# A nanobody against a DUF721 domain-containing protein from Legionellales

Target sequence: MDLMQTTYNKKTRATKLDPTPINQLINQGSLRTLLEKANDIHLLNQILITYLPDALKTFYQVANLRDGVLIIHTGTATHATLLRYHIPQLLQTIQKKYAKKSITEIKTCIKL

Starting nanobody, numbered sequentially along the chain: EVQLVESGGGLVQAGGSLRLSCVASGITSDDYPMAWYRQPPGNERDWVATIIDDNTFYADSVKGRFTVSRDNAKNTLYLQMNSLEPEDTATYYCWDIKNNIWGQGTLVTVSS

This is the structural model for those sequences.
Amino acid sequence: MDLMQTTYNKKTRATKLDPTPINQLINQGSLRTLLEKANDIHLLNQILITYLPDALKTFYQVANLRDGVLIIHTGTATHATLLRYHIPQLLQTIQKKYAKKSITEIKTCIKL
Amino acid sequence: EVQLVESGGGLVQAGGSLRLSCVASGITSDDYPMAWYRQPPGNERDWVATIIDDNTFYADSVKGRFTVSRDNAKNTLYLQMNSLEPEDTATYYCWDIKNNIWGQGTLVTVSS
Repeated sequence: MDLMQTTYNKKTRATKLDPTPINQLINQGSLRTLLEKANDIHLLNQILITYLPDALKTFYQVANLRDGVLIIHTGTATHATLLRYHIPQLLQTIQKKYAKKSITEIKTCIKL
Repeated sequence: EVQLVESGGGLVQAGGSLRLSCVASGITSDDYPMAWYRQPPGNERDWVATIIDDNTFYADSVKGRFTVSRDNAKNTLYLQMNSLEPEDTATYYCWDIKNNIWGQGTLVTVSS
């Protein structure tokens, strides 16, 4: 379903080629990994929205999960400061709802 | 060893309704996030809906027509699909984030 079969290689030897280049096969493996990460980030965003106070929900977005660090973007220093007051409770909740990978830290980054 | 089995797909005329089920075996019922995705023929897998505790999230293309719900006593995730359109034709998959497991999918075909 996620790996394409080529037909060029088995029954007749020389000429039936559906040449999936080796680069495409490598990229298909990398694409699967990227799609899995994108699904995880999407879910982590939904968890974040679920557990932030209503007044704050529109100002933050999960951008990445890297080496146990959940990176959340926001647009202003004020919102970064506000999130910090909620991080201890958010981290505990996220750890309960997202057990697939260990998350040990939440960092905020200001992105304009 | 968790397994997910989707059911409820089939052929339906535009404007009709279907209810999909996803039965999880090998886990106790709890509040882990669960989601529905779909893969239209020849296309990438697209997000449809997510449920986290009592909170639901929907792709814009299905908002107001689809409802995701969960029966924790039966370890079953549901997707109620109303006002179906030909563009809803796809194989529908459920996803268990904690175990990173996808079901085998159930085909929904919506005819004009």

All structures here are computed, and every statement about binding is a prediction drawn from those models, not a measurement.

## CDR3 and the target's loop

The first round is Asn100Leu, in the binder's CDR3, where the asparagine lies against the target's Lys100. Predicted affinity falls sharply, and the model can no longer place the binder with confidence. With no reliable contacts to read, we can only infer that a greasy, branched side chain is a poor neighbour for this charged loop residue. The starting design remains the template.

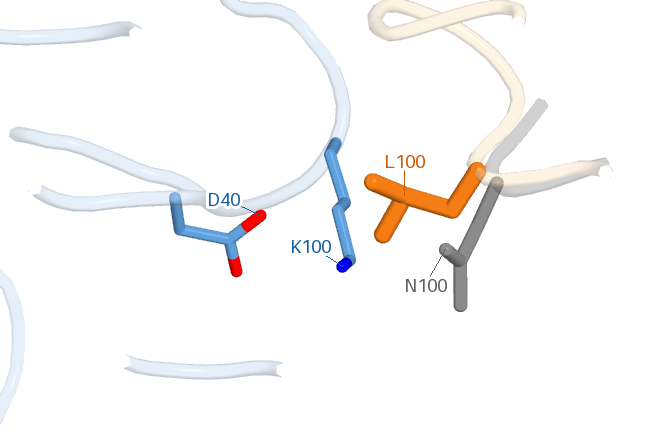
Asn100Leu laid onto the earlier pose near target Asp40 and Lys100, with the old side chain gray, the new one orange and the target's residues blue. Dashes in these pictures mark polar contacts in a single prediction; the description keeps to bonds found in a majority of the models.

## CDR1 and CDR2 against the helices

Pro33Glu changes a CDR1 proline that touches the target's Ile47 and Lys97. The predicted effect is strongly negative, with no dependable pose. One might expect glutamate to pair with the lysine, but it would also bring a long, charged side chain up to the isoleucine, which may cost more than a salt bridge returns.

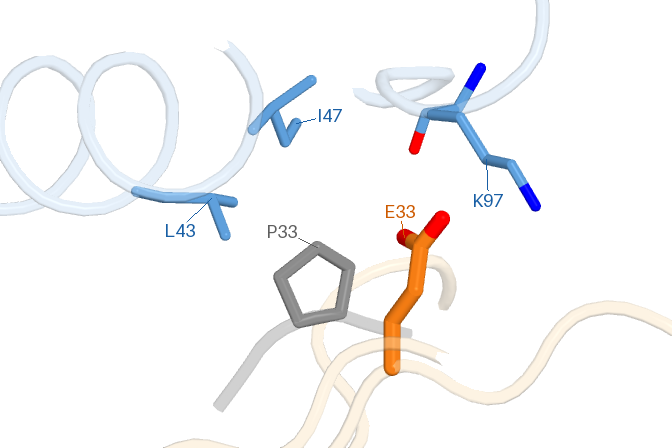
Pro33Glu with target Leu43, Ile47 and Lys97.

In CDR2, Phe57Val replaces a ring that rests on the target's Gln46 and Ile49. Predicted affinity falls a long way, and the binder's placement becomes uncertain. Valine is still hydrophobic, but probably too short to cover the helix surface as the ring does.

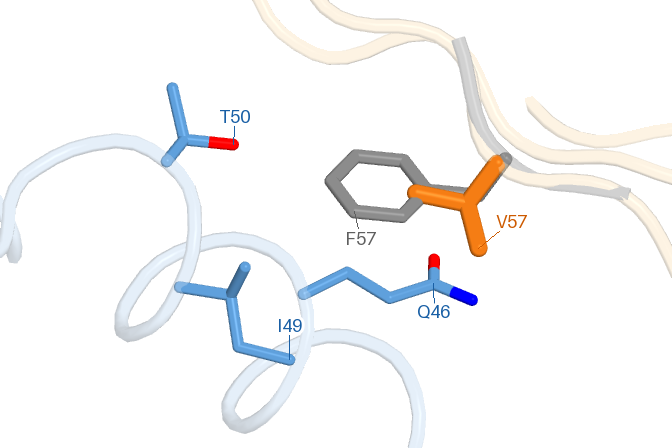
Phe57Val laid onto the earlier pose, beside target Gln46, Ile49 and Thr50.

Pro33Thr returns to the proline beside the target's Ile47 and Lys97. The predicted effect is positive, and this variant becomes the template. The threonine itself only grazes Lys97; elsewhere, the binder's Trp95 gains contact with target Lys100, while its Phe57 loses Ile49. Local contacts do not explain the gain. Perhaps a compact, uncharged residue without proline's backbone constraint lets the binder settle a little differently.

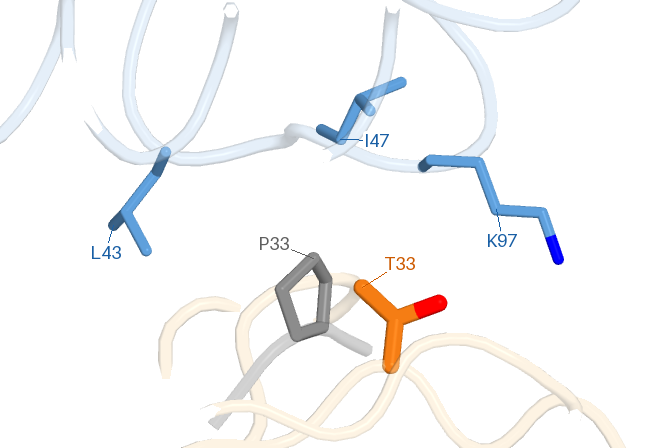
Pro33Thr with target Leu43, Ile47 and Lys97.

## The loop and the helix around the target's Gln46

Asn100Asp puts a negative charge at the CDR3 position that now touches both Ala99 and Lys100 of the target. Predicted affinity falls, so the asparagine stays. The aspartate keeps contact with Lys100 but loses Ala99, and no salt bridge appears. It may be paying to bring a charge into the interface without finding a partner for it.

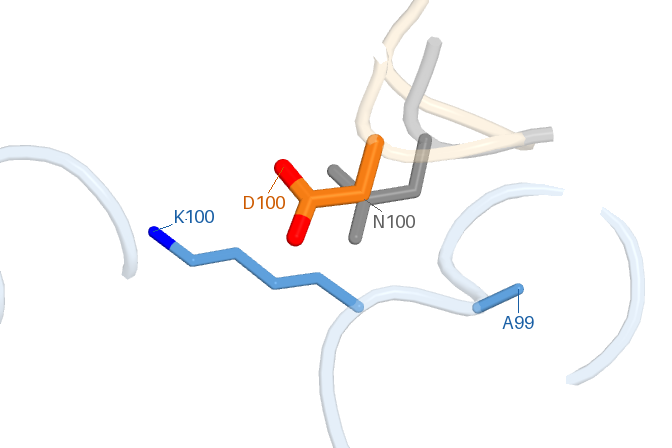
Asn100Asp beside target Ala99 and Lys100.

Next is Ile52Asn. This CDR2 isoleucine nestles among the target's Gln46, Ile47, Thr50 and Tyr51, on one face of a helix. The predicted effect is large and negative, and the model settles on no trustworthy arrangement. Asparagine is of similar size, so the likely trouble is its polar amide in a spot suited to hydrocarbon.

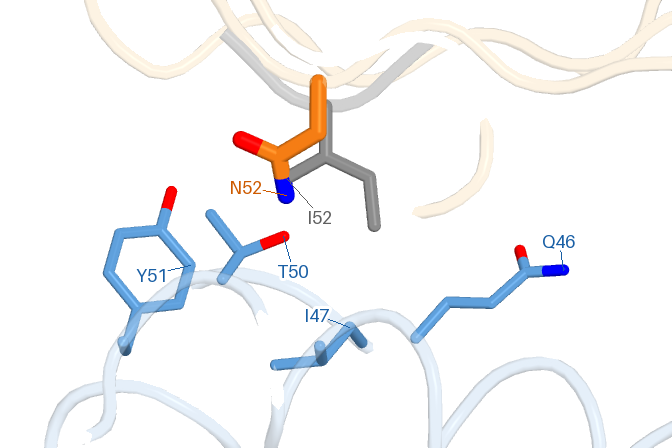
Ile52Asn laid onto the earlier pose, among target Gln46, Ile47, Thr50 and Tyr51.

Phe57Val comes up again, now on the Thr33 template, where the ring touches only the target's Gln46. Once more predicted affinity falls steeply and the pose is unreliable. The phenylalanine evidently matters even without Ile49, perhaps by covering Gln46 or by supporting the binder's own CDR2.

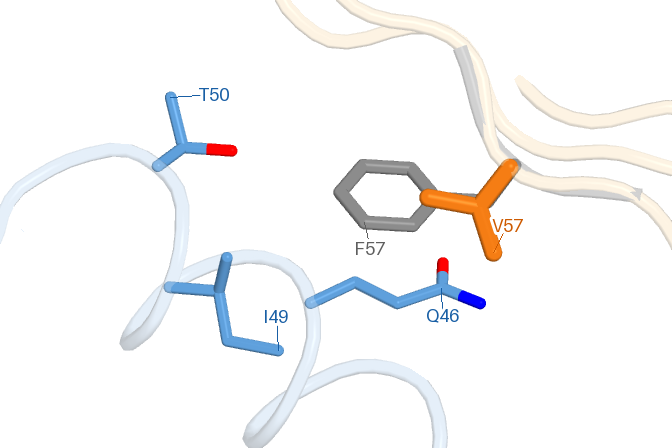
Phe57Val laid onto the earlier pose, near target Gln46, Ile49 and Thr50.

## Around the target's Lys97, Tyr98 and Thr50

Lys98Leu replaces a CDR3 lysine that lies against the target's Lys97. The predicted effect is strongly negative, and the template is unchanged. Leucine still touches Lys97, but the binder's neighbouring Ile97 loses target Tyr98, and a new contact appears between framework Glu44 and target Leu35. This suggests that the binder shifts at the expense of a useful hydrophobic contact. Simply separating the positive charges is not enough.

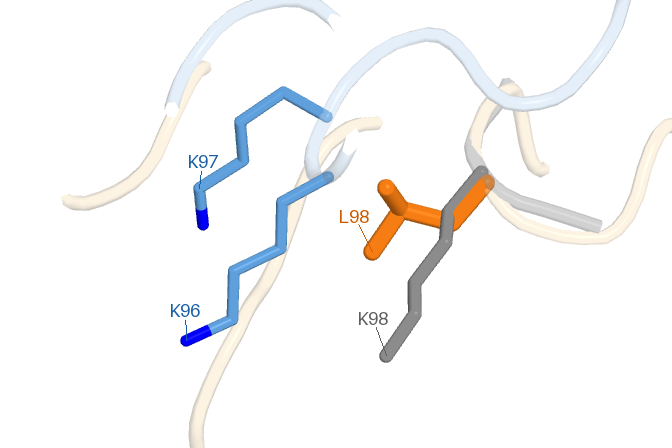
Lys98Leu near target Lys96 and Lys97, with the old binder laid onto the new pose.

Asn55His alters a CDR2 residue that just brushes the target's Thr50. Predicted affinity is essentially unchanged, and the asparagine is retained. Histidine makes fuller contact with Thr50, but this is probably the rim of the interface, where a little extra contact is worth little.

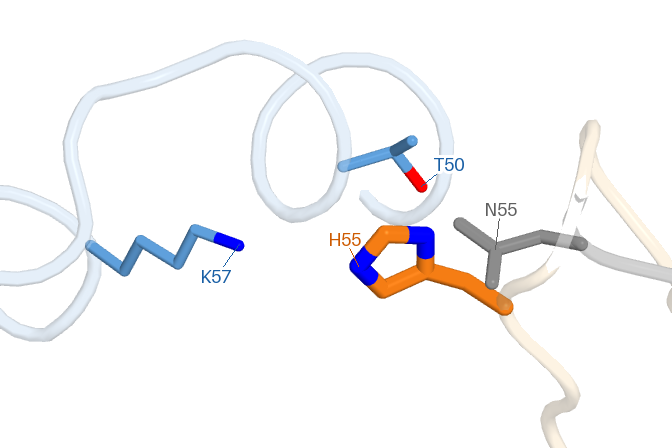
Asn55His with target Thr50 and Lys57.

Ile97Leu moves the branch point of a CDR3 side chain that contacts the target's Leu43 and Tyr98. Predicted affinity rises, and the replacement joins Thr33 in the template. Leucine keeps both partners, and its backbone now hydrogen-bonds to that of target Ala99. Other binder residues draw closer too: Thr33 to target Lys97, Phe57 to Ile49 and Trp95 to Tyr98. Branching farther from the main chain plausibly lets CDR3 lie closer to the target's loop while keeping its hydrophobic contact.

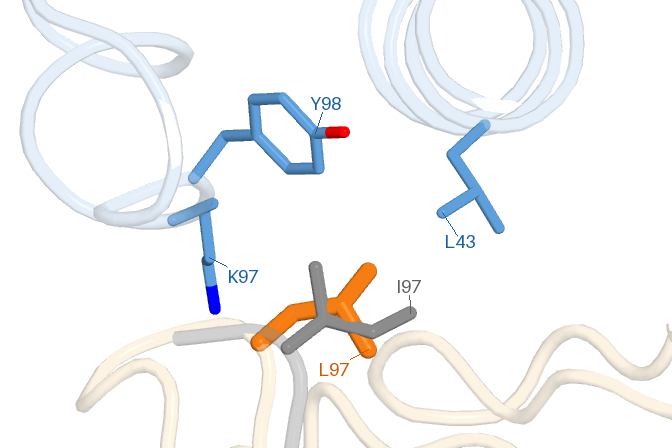
Ile97Leu with target Leu43, Lys97 and Tyr98.

## The hydrophobic patches

Ile52Tyr puts a large aromatic residue where the binder's isoleucine meets target Gln46, Ile47, Thr50 and Tyr51. The predicted effect is heavily negative, and no credible pose emerges. The ring is probably too big for this niche. Taken with the asparagine result, that suggests both size and polarity matter here.

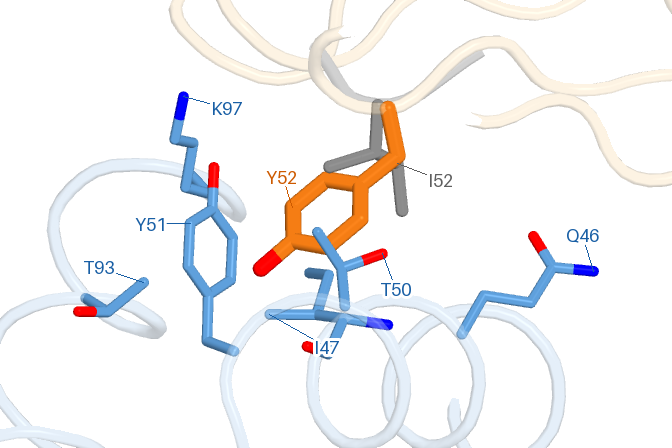
Ile52Tyr laid onto the earlier pose, with target Gln46, Ile47, Thr50, Tyr51, Thr93 and Lys97.

With Leu97Met, the residue at stake is the binder's leucine, which touches target Leu43 and Tyr98 and has the backbone bond to Ala99. The predicted effect is neutral, so leucine stays. Methionine preserves the bond and the Tyr98 contact, and trades Leu43 for Ile47. The patch seems to accept either hydrophobic side chain, and neither branches next to the backbone.

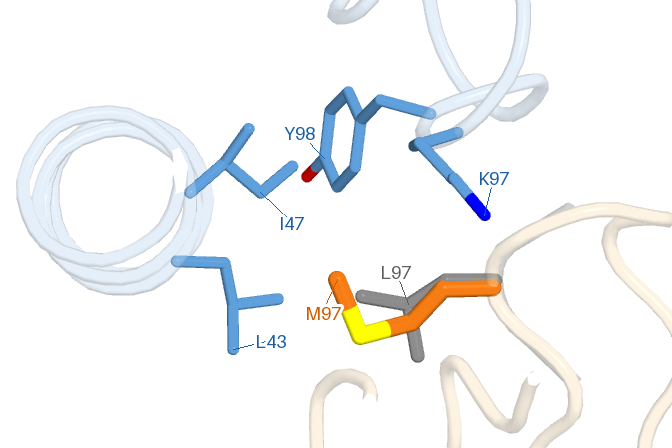
Leu97Met among target Leu43, Ile47, Lys97 and Tyr98.

Leu97Ser makes that same contact with the target's Leu43 and Tyr98 a job for a small, polar residue. Predicted affinity falls drastically. Serine hydrogen-bonds to the backbone of target Lys97, but both hydrophobic contacts and the Ala99 bond are gone. The binder's Trp95 also loses Tyr98, its Thr33 loses Lys97, and its Asn55 merely touches target Thr50 where it had a hydrogen bond. The new polar interaction apparently cannot make up for leaving the patch uncovered.

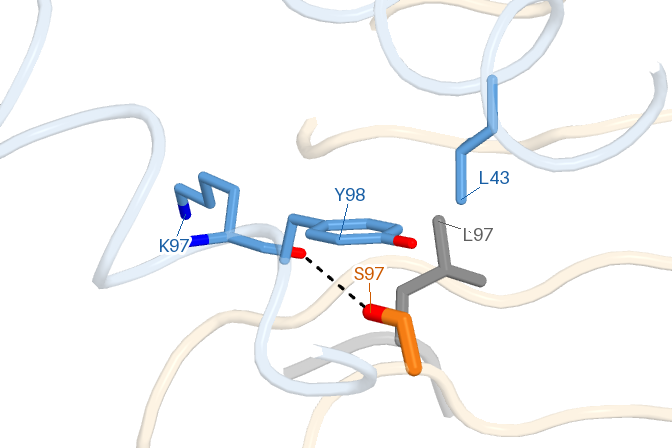
Leu97Ser with target Leu43, Lys97 and Tyr98.

Ile52Asn is now tried on the Leu97 template, with the isoleucine still held among target Gln46, Ile47, Thr50 and Tyr51. The predicted effect is again severely negative, leaving the binder without a well-defined position. The better CDR3 fit does not seem to relieve the need for a nonpolar side chain here.

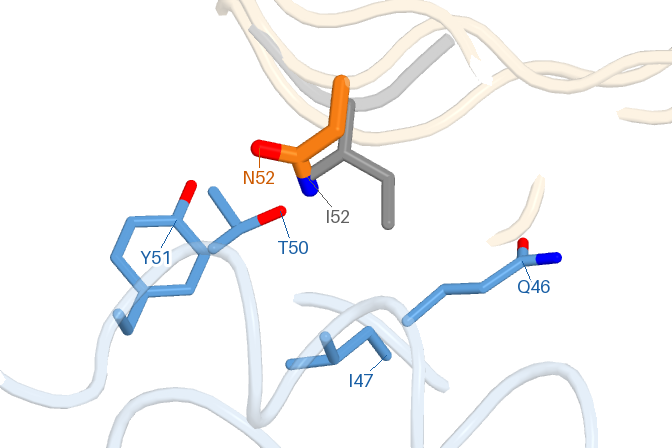
Ile52Asn laid onto the earlier pose, facing target Gln46, Ile47, Thr50 and Tyr51.

## The CDR3 edge and CDR2

Asn100Asp is also repeated, with the binder's asparagine against target Ala99 and Lys100. This time predicted affinity holds about level, and the template keeps asparagine. Aspartate retains both contacts, although a salt bridge from binder Glu44 to target Arg32 is lost. Keeping Ala99 may be why it is tolerated now, but in neither template does the charge bring a benefit.

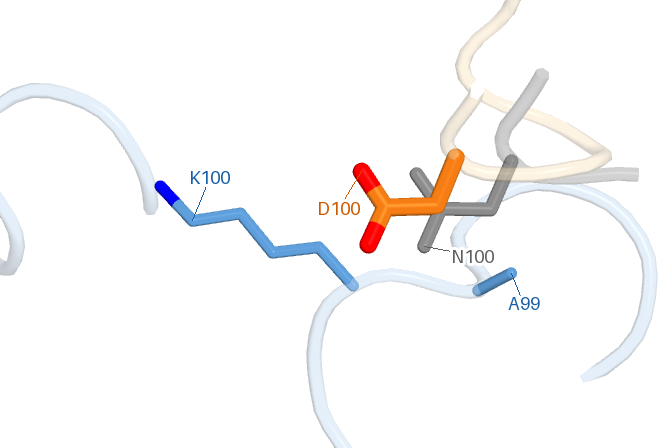
Asn100Asp against target Ala99 and Lys100.

Ile52Pro exchanges the binder's contact with target Gln46, Ile47, Thr50 and Tyr51 for a compact ring. Predicted affinity falls dramatically, and the model cannot dock the variant convincingly. Proline is nonpolar, but it has less reach and may distort the CDR2 backbone. The site appears to need isoleucine's shape as well as its hydrophobicity.

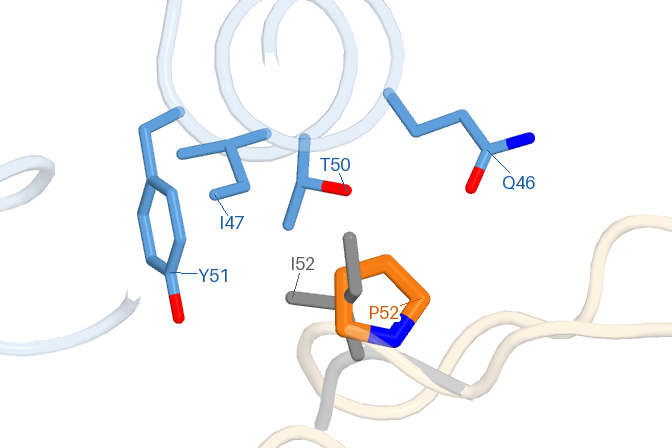
Ile52Pro laid onto the earlier pose, beside target Gln46, Ile47, Thr50 and Tyr51.

Asn55Ser shortens a binder residue that, in this template, hydrogen-bonds to the target's Thr50. The predicted effect is negligible, and the replacement is not carried forward. Serine makes only glancing contact with Thr50, and binder Thr33 and Glu44 lose target Lys97 and Arg32, respectively. As with histidine, the result suggests that this position contributes little.

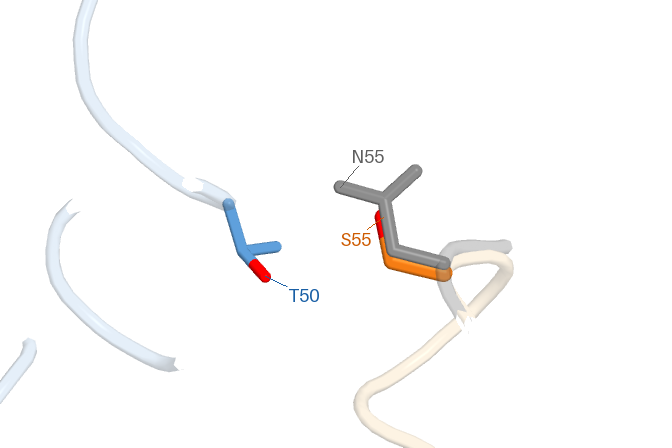
Asn55Ser next to target Thr50.

## Beside the target's Lys97

Thr33Ser removes a methyl group from the CDR1 residue resting against the target's Lys97. Predicted affinity falls, and threonine is kept. Serine hardly reaches the lysine. Threonine's advantage may lie in that small amount of bulk, or in the way its branching steadies the loop.

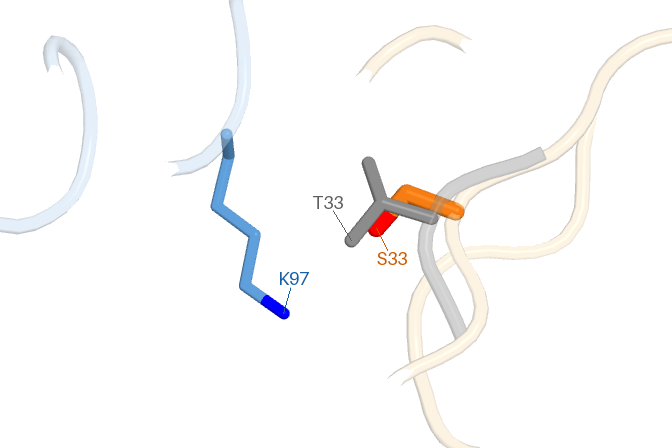
Thr33Ser next to target Lys97.

Lys98Ser replaces the binder lysine that lies along target Lys97, with their positive charges close together and their backbones hydrogen-bonded. The predicted effect is positive, and this variant becomes the template. Serine keeps the backbone bond and removes the like-charge pairing, although binder Thr33 loses target Lys97 and Phe57 loses Ile49. Relief of repulsion is a likely contributor. Since leucine also removed the charge and fared much worse on an earlier template, being small and polar probably matters too.

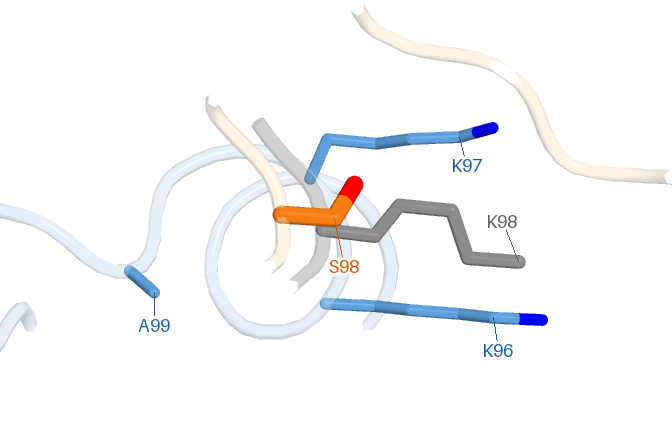
Lys98Ser with target Lys96, Lys97 and Ala99.

## The whole interface

The best design overall is Pro33Thr + Ile97Leu + Lys98Ser. Its predicted affinity is far above that of the starting nanobody, and its interface is modelled with confidence.

Final sequence: EVQLVESGGGLVQAGGSLRLSCVASGITSDDYTMAWYRQPPGNERDWVATIIDDNTFYADSVKGRFTVSRDNAKNTLYLQMNSLEPEDTATYYCWDLSNNIWGQGTLVTVSS

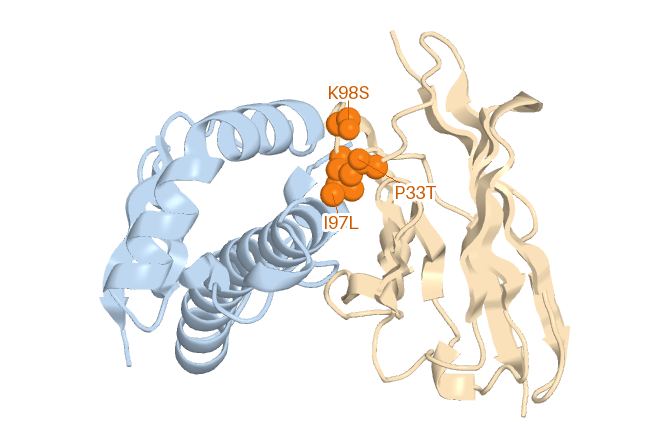
The final complex, with the target pale blue, the binder pale orange and the side chains that differ from the start as orange spheres.

The predictions favor a binder that covers the target's hydrophobic patches with well-fitted side chains. Binder position 52 wants isoleucine against target Gln46, Ile47, Thr50 and Tyr51, and position 57 wants phenylalanine over Gln46. Position 97 does best with leucine or methionine, covering target Tyr98 and a neighbouring helix residue while its backbone bonds to Ala99.

Near the target's lysines, the predictions favor compact, uncharged residues at the positions tested: threonine at 33, serine at 98 and asparagine at 100, where aspartate is at best equivalent. Position 55 accepts asparagine, histidine or serine.

Other contacts in the final model were never varied, so their individual worth is unknown. Binder Asp31 and Asp53 form salt bridges with target Lys96 and Lys97, respectively, and Asp53 also hydrogen-bonds to Tyr51. Binder Tyr37 and Thr50 hydrogen-bond to target Asn39 and Gln46, respectively. Binder Trp47 lies against target His42, and Trp95 against Leu43, Tyr98 and Lys100.

The predictions argue against a polar, bulky or proline residue at binder position 52, shrinking 57 or 97, leucine at 98 or 100, and glutamate at 33. Above all, they favor preserving the hydrophobic fit, and give no reason to expect that adding an acid beside a target lysine will help by itself.